# Substitutions in a minibinder against WD repeat-containing protein 43

The target is WD repeat-containing protein 43 from *Phytophthora cinnamomi*, possibly a single domain of it.

Target sequence: MSSKKTWPSAPPKSSTLAVGNSVIAWPERAAGEHAVYSAYFQDLEFRLEHMNEMSKGLVIVSASLRVTVTTETIKHVFPHLSPCPSENRDVKAMLLGKKLIGAQLLLPSTLHFEWDSATRQIVRLQTSTDFLVPLCREFGNLNDASFMLDGANITLDGAILARGL

Starting binder sequence: MSEKMFFMEIMLQAVRNQVPDGTDKIIAKQIAENLKEMAEERIEKGEDVEDAEVLLEEIDELLEELNR

Here is the predicted structure of the unmutated complex.
């Protein structure tokens, strides 16, 4: 079993550079490509847990995000688990989707900050929200959790991708 | 500035940077409420009182924006 987290995608060469107090190093493509968690999940509860400065200018914040999976979640985030008619009817996918609806997932989240003390500004912020461990816990095995994530509109760092229209 | 005040400052800046995109106002509000509790605790303990009071004003402004 391999658990590999590769963050971040390299920042774009033209990454947003805030002067004074705005977003630094956020991917420019994020606009229009992201959906917010509250668009597709219910009962969101986010809690800050721990904050550590690992070295000067490198801050890691641990947090947790609780969400409830709904039919909208399946439709937009896990479409491969939807019970909609299709030529590729998969009993395993349908059963997993049915079991996932109503589940409350406690997602570990980590925020990595690069901080410039001279300007007192965040230079880079990367977030990682883990769906794999909570799904393994809910369903009892890695294979099912991996299957659910393989078709999900979720990046490796847990960002929810907006469906193209 | 203490380590706790530093962490609260960086988290507040992070939330403010996300709010203009309109993403996850619910999460932003919950973070702001956590920071408010932390700042109020500092004041109650008599630690970093002036810095914490300034931060509370900024947090309350953010919460008003998020509740609109």
């Amino acid at each position: 079993m391999s658990s590999k987290k590769t963050w971040p995608s390299a920042p774009p060469k033209s990454s947003t550079l805030a002067v004074g107090n705005s977003v630094i190093a956020w991917p420019e493509r994020a606009a229009g490509e992201h959906a917010v968690y509250s668009a597709y999940f219910q009962d969101l509860e986010f809690r800050l847990e721990h904050m550590n400065e690992m070295s000067k200018g490198l801050v890691i914040v641990s947090a947790s995000l609780r969400v409830t999976v709904t039919t909208e979640t399946i439709k937009h985030v896990f479409p491969h688990l939807s019970p909609c008619p299709s030529e590729n009817r998969d009993v395993k996918a349908m059963l997993l989707g049915k079991k996932l609806i109503g589940a409350q997932l406690l997602l570990p989240s980590t925020l990595h900050f690069e901080w410039d003390s001279a300007t007192r500004q965040i230079v880079r912020l990367q977030t990682s929200t883990d769906f794999l461990v909570p799904l393994c816990r809910e369903f009892g095995n890695l294979n099912d959790a991996s299957f659910m994530l393989d078709g999900a509109n979720i990046t490796l760092d847990g960002a929810i991708l907006a469906r193209g229209l | 500035m203490s380590e706790k005040m530093f962490f609260m400052e960086i988290m507040l800046q992070a939330v403010r940077n996300q709010v203009p995109d309109g993403t996850d106002k619910i999460i932003a509000k919950q973070i702001a409420e956590n920071l408010k509790e932390m700042a109020e605790e500092r004041i109650e303990k008599g630690e970093d009182v002036e810095d914490a009071e300034v931060l509370l004003e900024e947090i309350d402004e953010l919460l008003e924006e998020l509740n609109r």

All structures and effects described here are computed, not measured by experiment.

## 1. D21Q

Following the binder substitution D21Q, predicted binding is reduced relative to the starting design, the current lead. In helix 1, D21 has no stable contact, whereas Q21 rests against target W26. However, the pose shifts, and the salt bridge from binder E9 to target R120 and the packing of binder Q13 against target W115 are lost, which may outweigh the gain.

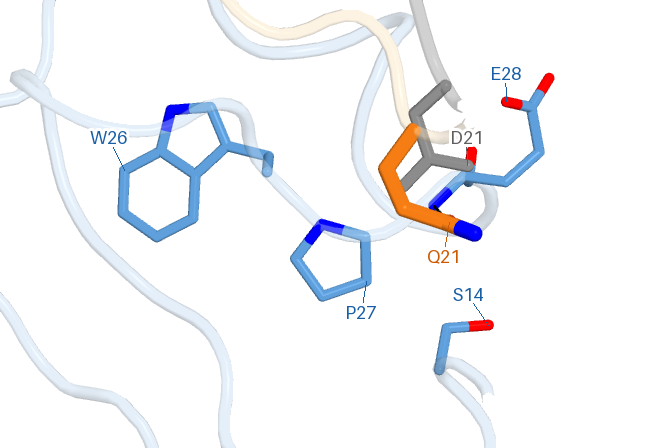
D21Q near target W26, P27 and E28, with the old binder overlaid on the new pose (old side chain gray, new orange, target residues blue). These views use one predicted model apiece and draw its polar contacts as dashes; the discussion ignores those that don't recur across predictions.

## 2. Q13D

With Q13D, the binder is predicted to grip the target less well. Q13, in helix 1, lies against target W115, Q121 and I122 and hydrogen-bonds to the backbone of target R120 and I122. Aspartate keeps none of these contacts, probably because it is shorter and cannot donate hydrogen bonds.

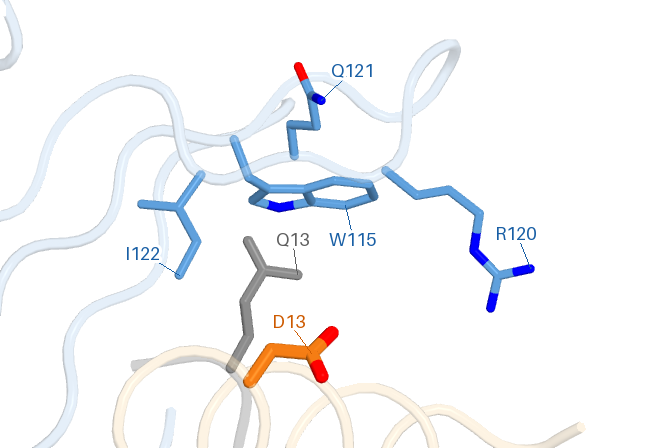
Q13D with target W115, R120, Q121 and I122.

## 3. N34G

The N34G variant is predicted to perform far worse than the current lead. N34, in helix 2, hydrogen-bonds to the backbone of target L48, and the glycine variant cannot be placed reliably on the target. Glycine removes the side chain and may also destabilize the helix.

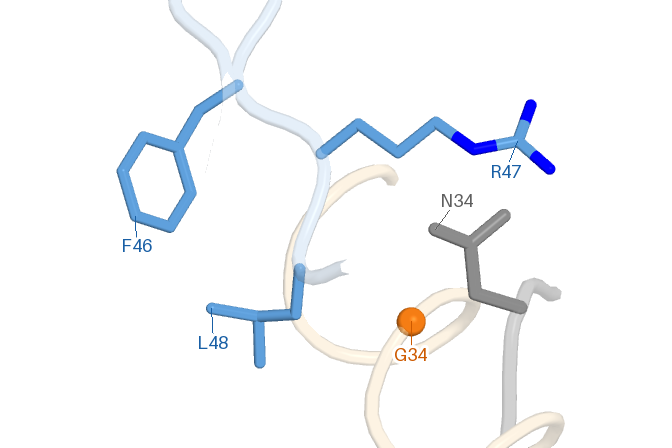
N34G with target F46, R47 and L48.

## 4. E9F, N17Y, I26L

The binder bearing E9F, N17Y and I26L is expected to engage the target less tightly than the current lead. F9 trades target W115 and the R120 salt bridge for target W7 and P8. Y17 gains target A10 and P11, and L26 adds target L44 to its contact with S38. The pose shifts and binder Q13 loses its bond to target R120, so the new packing apparently fails to compensate.

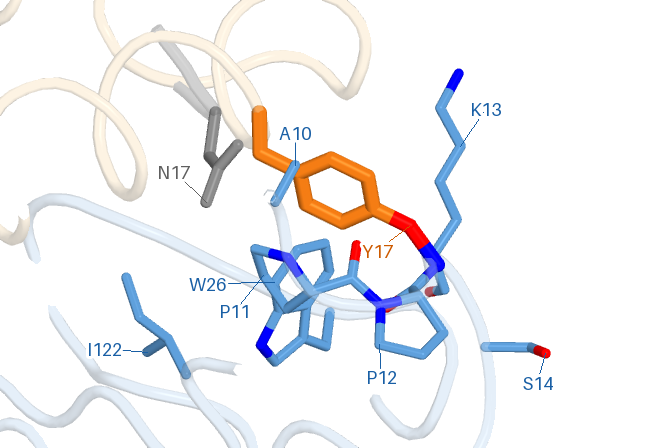
N17Y with target A10, P11, P12 and W26.

## 5. Q13A, Q30S, V54E

Together, Q13A, Q30S and V54E are predicted to be detrimental to binding. A13 only grazes target P8 and I122. S30, in helix 2, keeps the hydrogen bond to the backbone of target F46 but loses that to L44. In the shifted pose, E54 in helix 3 forms a salt bridge with target K4, while binder E9 loses its own with target R120.

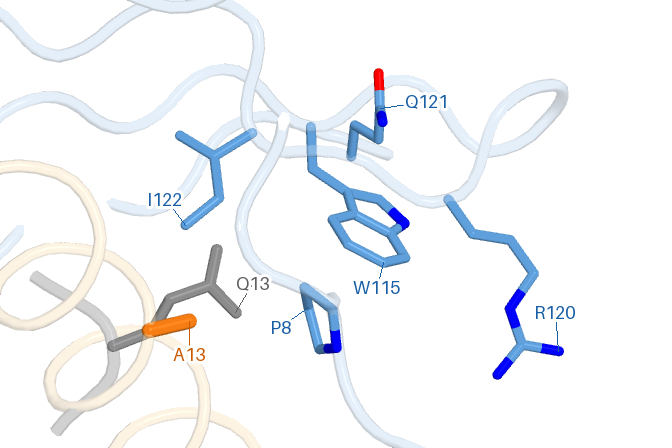
Q13A with target P8, W115, R120 and I122.

## 6. F7M, Q13L, Q18E, I31R

Here F7M, Q13L, Q18E and I31R sharply lower predicted binding. No dependable complex emerges. In the lead, binder F7 touches target M51, Q18 touches target W26 and I31 touches target F46. Placing charges beside those aromatic rings may be costly, and L13 cannot make glutamine's hydrogen bonds, but the effects are not separable.

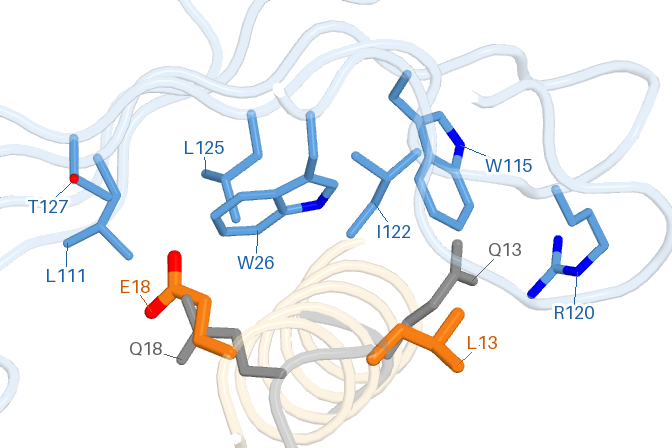
Q13L and Q18E, overlaid on the earlier design's pose, with target W26, W115, R120 and I122.

## 7. F6R, I31L, N34A

Following F6R, I31L and N34A, predicted binding is greatly reduced. The binder's position becomes uncertain. F6, in helix 1, ordinarily lies against target V59 and W115, a nonpolar patch that plausibly suits arginine poorly. A34 also lacks the amide that bonds to target L48, while I31L is a conservative change beside target F46.

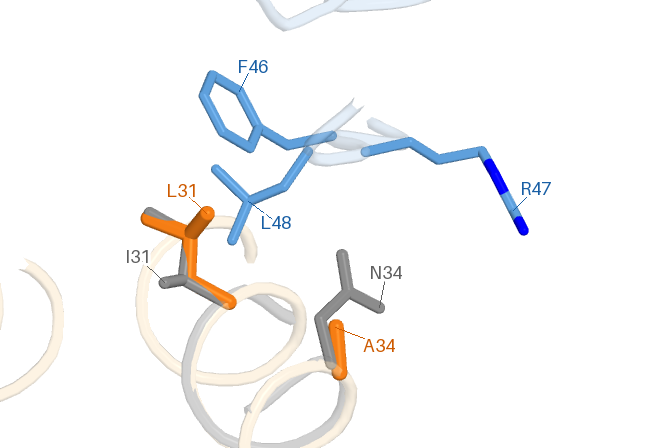
I31L and N34A, overlaid on the earlier design's pose, with target F46, R47 and L48.

## 8. E9K, A14S, Q18L, I26F

With E9K, A14S, Q18L and I26F, the predicted grip is much weaker. No binding mode is well supported, so explanations are tentative. K9 reverses the charge that paired with target R120, and S14 brings a hydroxyl to target F113. Q18L and I26F also alter the contacts with target W26 and S38, respectively.

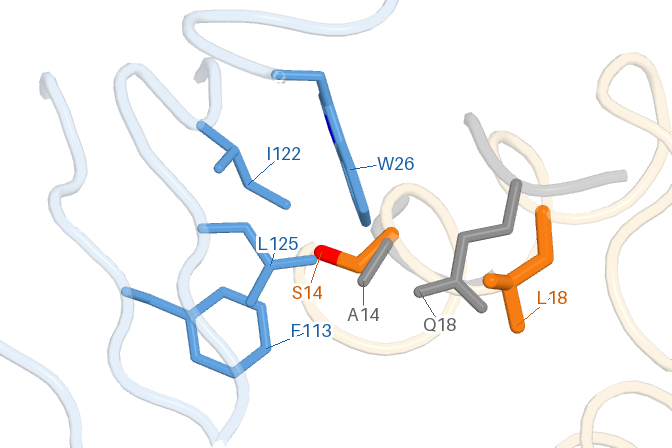
Q18L and A14S, overlaid on the earlier design's pose, with target W26, F113 and I122.

## 9. A14F, N17L, D24F, I26W

The variant with A14F, N17L, D24F and I26W is predicted to perform far worse than the current lead. It finds no reliable placement. In the lead, D24 in the binder's loop hydrogen-bonds to the backbone of target Y37 and S38, which a phenylalanine side chain cannot do. Large rings at binder positions 14 and 26 may also crowd target F113 and S38.

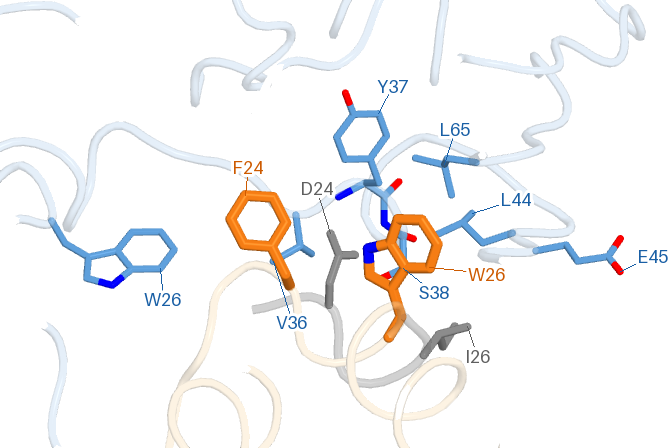
D24F and I26W, overlaid on the earlier design's pose, with target V36, Y37, S38 and L44.

## 10. I27E

The binder bearing I27E is expected to engage the target far less tightly than the current lead. I27, in helix 2, nestles among target L44, F46 and L65. With glutamate there, no credible complex forms, consistent with the cost of burying a charge in a hydrophobic site.

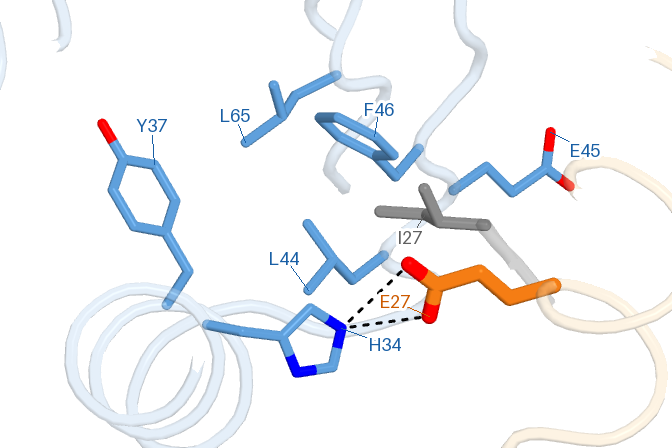
I27E with target L44, F46 and L65.

## 11. E9Y, Q18K, Q30N

Applied to this binder, E9Y, Q18K and Q30N are predicted to be detrimental. Y9 exchanges target W115 and R120 for P12, and K18 stays against target W26. The shorter N30 bonds to the backbone of target F46 but no longer L44. As the pose shifts, binder Q13 also loses its bonds to target R120 and I122.

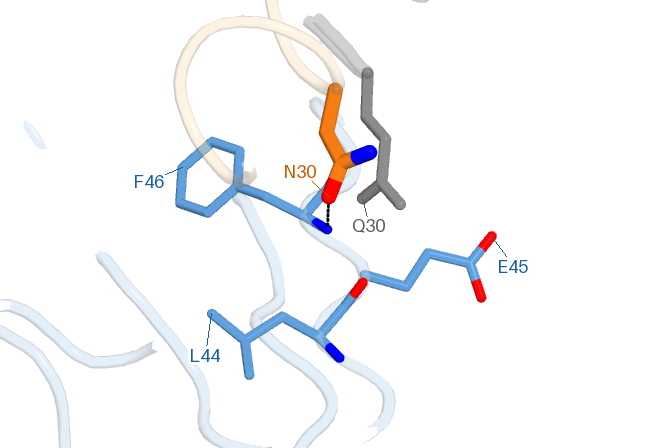
Q30N with target L44, E45 and F46.

## 12. F7Y, E9M, I27Y

Here F7Y, E9M and I27Y markedly lower predicted binding. The model cannot settle on a pose. Y27 may be too bulky for the site formed by target L44, F46 and L65. However, M9 also gives up the charge facing target R120, and Y7 adds a hydroxyl near target M51, so the cause is unresolved.

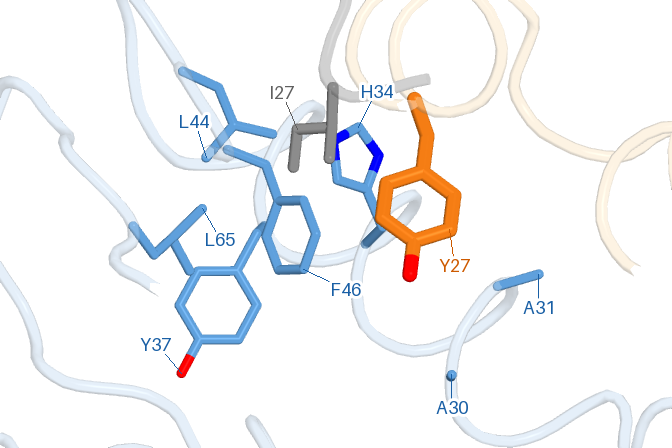
I27Y with target Y37, L44, F46 and L65.

## 13. F7A, Q30S, N34A, E61R

Following F7A, Q30S, N34A and E61R, predicted binding is reduced. In a shifted pose, A7 only brushes target M51 and V59, S30 loses the bond to target L44, and R61 stays clear of the target. A34 touches target L48 without hydrogen-bonding. Since a complex still forms, the missing bond alone probably does not explain the larger loss with N34G.

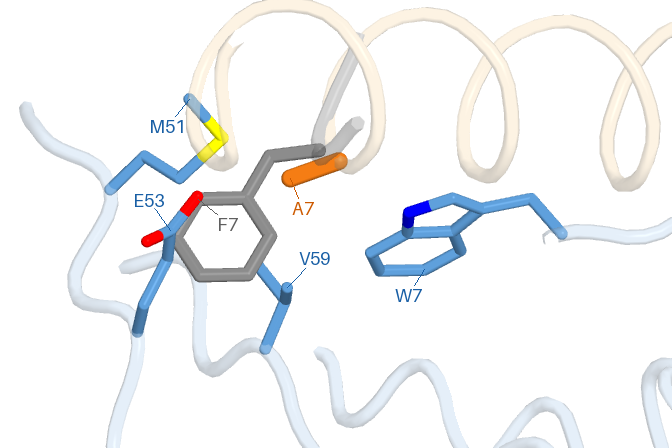
F7A with target M51, E53 and V59, with the old binder overlaid on the new pose.

## 14. F7H, Q13V, T23V

With F7H, Q13V and T23V, the binder is predicted to grip the target better, and this variant becomes the current lead. H7 keeps target M51 and adds N52, E53 and V59. V13 gives up glutamine's hydrogen bonds but meets target P8, P11 and I122, while V23 in the loop makes only marginal contact.

The pose shifts and the salt bridge from binder E9 to target R120 disappears, so neither it nor the Q13 bonds are indispensable. Broader packing, including against the target's N-terminal loop, may compensate, though no single substitution can be credited.

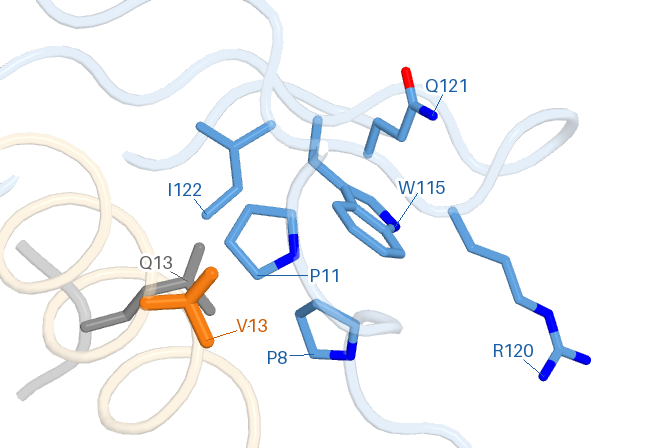
Q13V with target P8, P11, W115 and I122.

## 15. E9M

The E9M variant is predicted to outperform the current lead, and replaces it. Both E9 and M9 lie against target W7 and P8. With the salt bridge already gone, a flexible nonpolar side chain probably suits these rings better than a carboxylate does. Binder M1, F6 and L55 also gain contacts with target T6, R120 and W7, respectively.

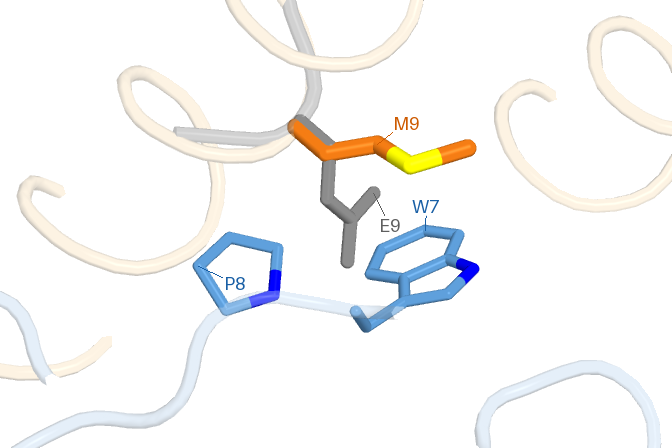
E9M with target W7 and P8.

## 16. M11A, I31L, V54E, L55I

The binder bearing M11A, I31L, V54E and L55I is expected to engage the target more tightly, and is carried forward as the current lead. A11 keeps only target F113, losing L48, M51 and V61, while L31 keeps target F46 but loses I24. In helix 3, E54 adds hydrogen bonds to target S3 and W7, and I55 stays against that tryptophan.

Binder M1, M5 and F6 also close around target W7. This enclosure may outweigh the lost contacts, which include the bonds from binder D24 to target S38.

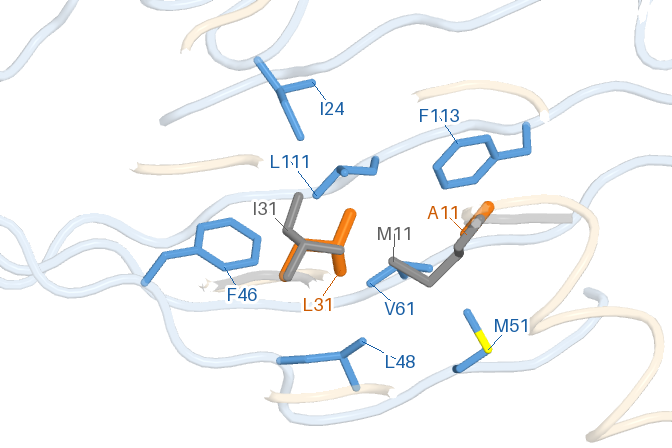
M11A and I31L with target F46, L48, M51 and F113.

## 17. V13A, A14G, V23H

In combination, V13A, A14G and V23H are predicted to be strongly detrimental. A13 retains target S9 but loses A10 and I122, and G14 scarcely reaches target F113 and I122. H23 gains firmer contact with target I24 and A25, but binder M5 and F6 leave target W7. Thinner packing along helix 1 is a plausible cause.

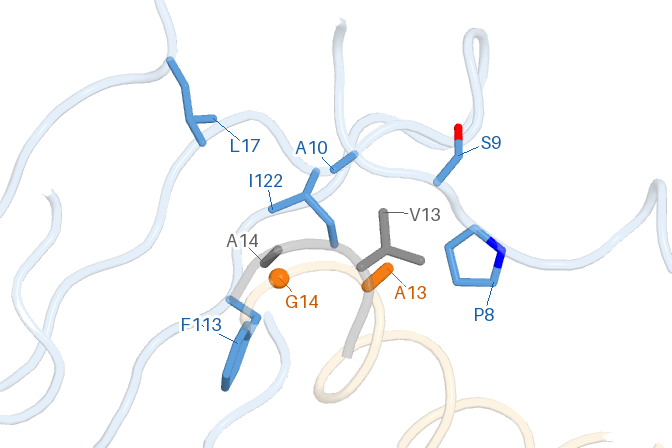
V13A and A14G with target S9, A10, F113 and I122.

## 18. M8T, V23H, N34A

Here M8T, V23H and N34A substantially lower predicted binding. Binder position 8 remains marginal beside target M51, and H23 meets target V36. A34 still touches target L48 but loses the hydrogen bond and the contact with target R47. Binder M5 and F6 again leave target W7. This variant shares V23H with the previous one, so the histidine may contribute to both losses.

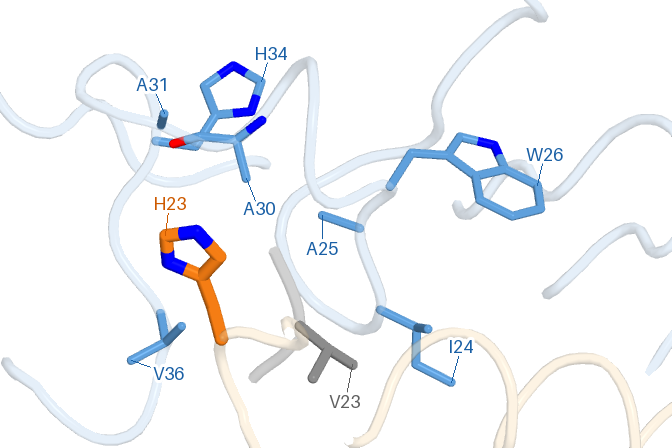
V23H with target I24, A25, W26 and V36.

## 19. F6R, V23S, N34A

Following F6R, V23S and N34A, predicted binding is greatly reduced. No trustworthy pose remains. In the lead, F6 sits against target W7, P8 and W115, whereas V23 contributes little direct contact. Both variants containing F6R lack a reliable complex, which implicates the arginine, although both also carry N34A.

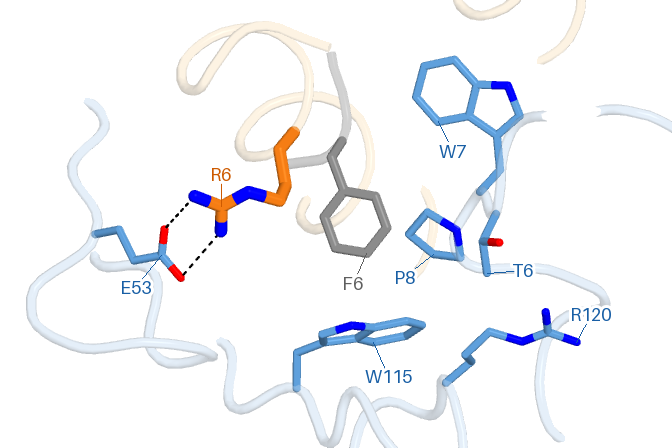
F6R, overlaid on the earlier design's pose, with target W7, P8 and W115.

## Best design

Variant 16 is the best overall, with a confidently modelled interface and far better predicted binding than the start. It carries F7H, E9M, M11A, Q13V, T23V, I31L, V54E and L55I.

Final binder sequence: MSEKMFHMMIALVAVRNQVPDGVDKIIAKQLAENLKEMAEERIEKGEDVEDAEEILEEIDELLEELNR

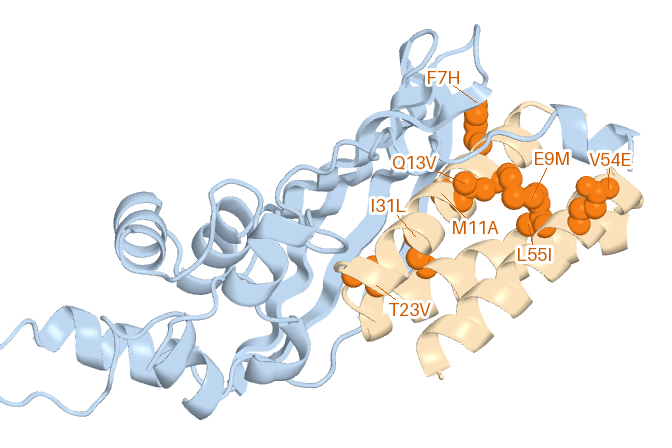
The final complex, with the target pale blue, the binder pale orange and side chains that differ from the start as orange spheres.

## What the target wants from a binder

On helix 1, the predictions favor nonpolar side chains at binder positions 6, 9, 10 and 13, covering target W7, P8, W115 and I122, with alanine at 11 and 14 against target F113. Binder H7 touches target M51 and V59 and hydrogen-bonds to target E53. Binder E54 and I55 help enclose target W7. Of the retained substitutions, only E9M is supported in isolation, and only once the salt bridge to target R120 is already absent.

On helix 2, they favor aliphatic residues at binder positions 27 and 31 against target F46. Side chains that hydrogen-bond to the target backbone are also favored: binder Q30 to target L44 and F46, N34 to target L48, and the loop residue D24 to target Y37.

Single substitutions argue against glutamate at binder position 27, glycine at 34, aspartate at 13 and glutamine at 21. Combined substitutions suggest, less certainly, avoiding arginine at 6, histidine at 23, alanine at 13 or 34, shorter side chains at 30, and glycine or bulky rings at 14.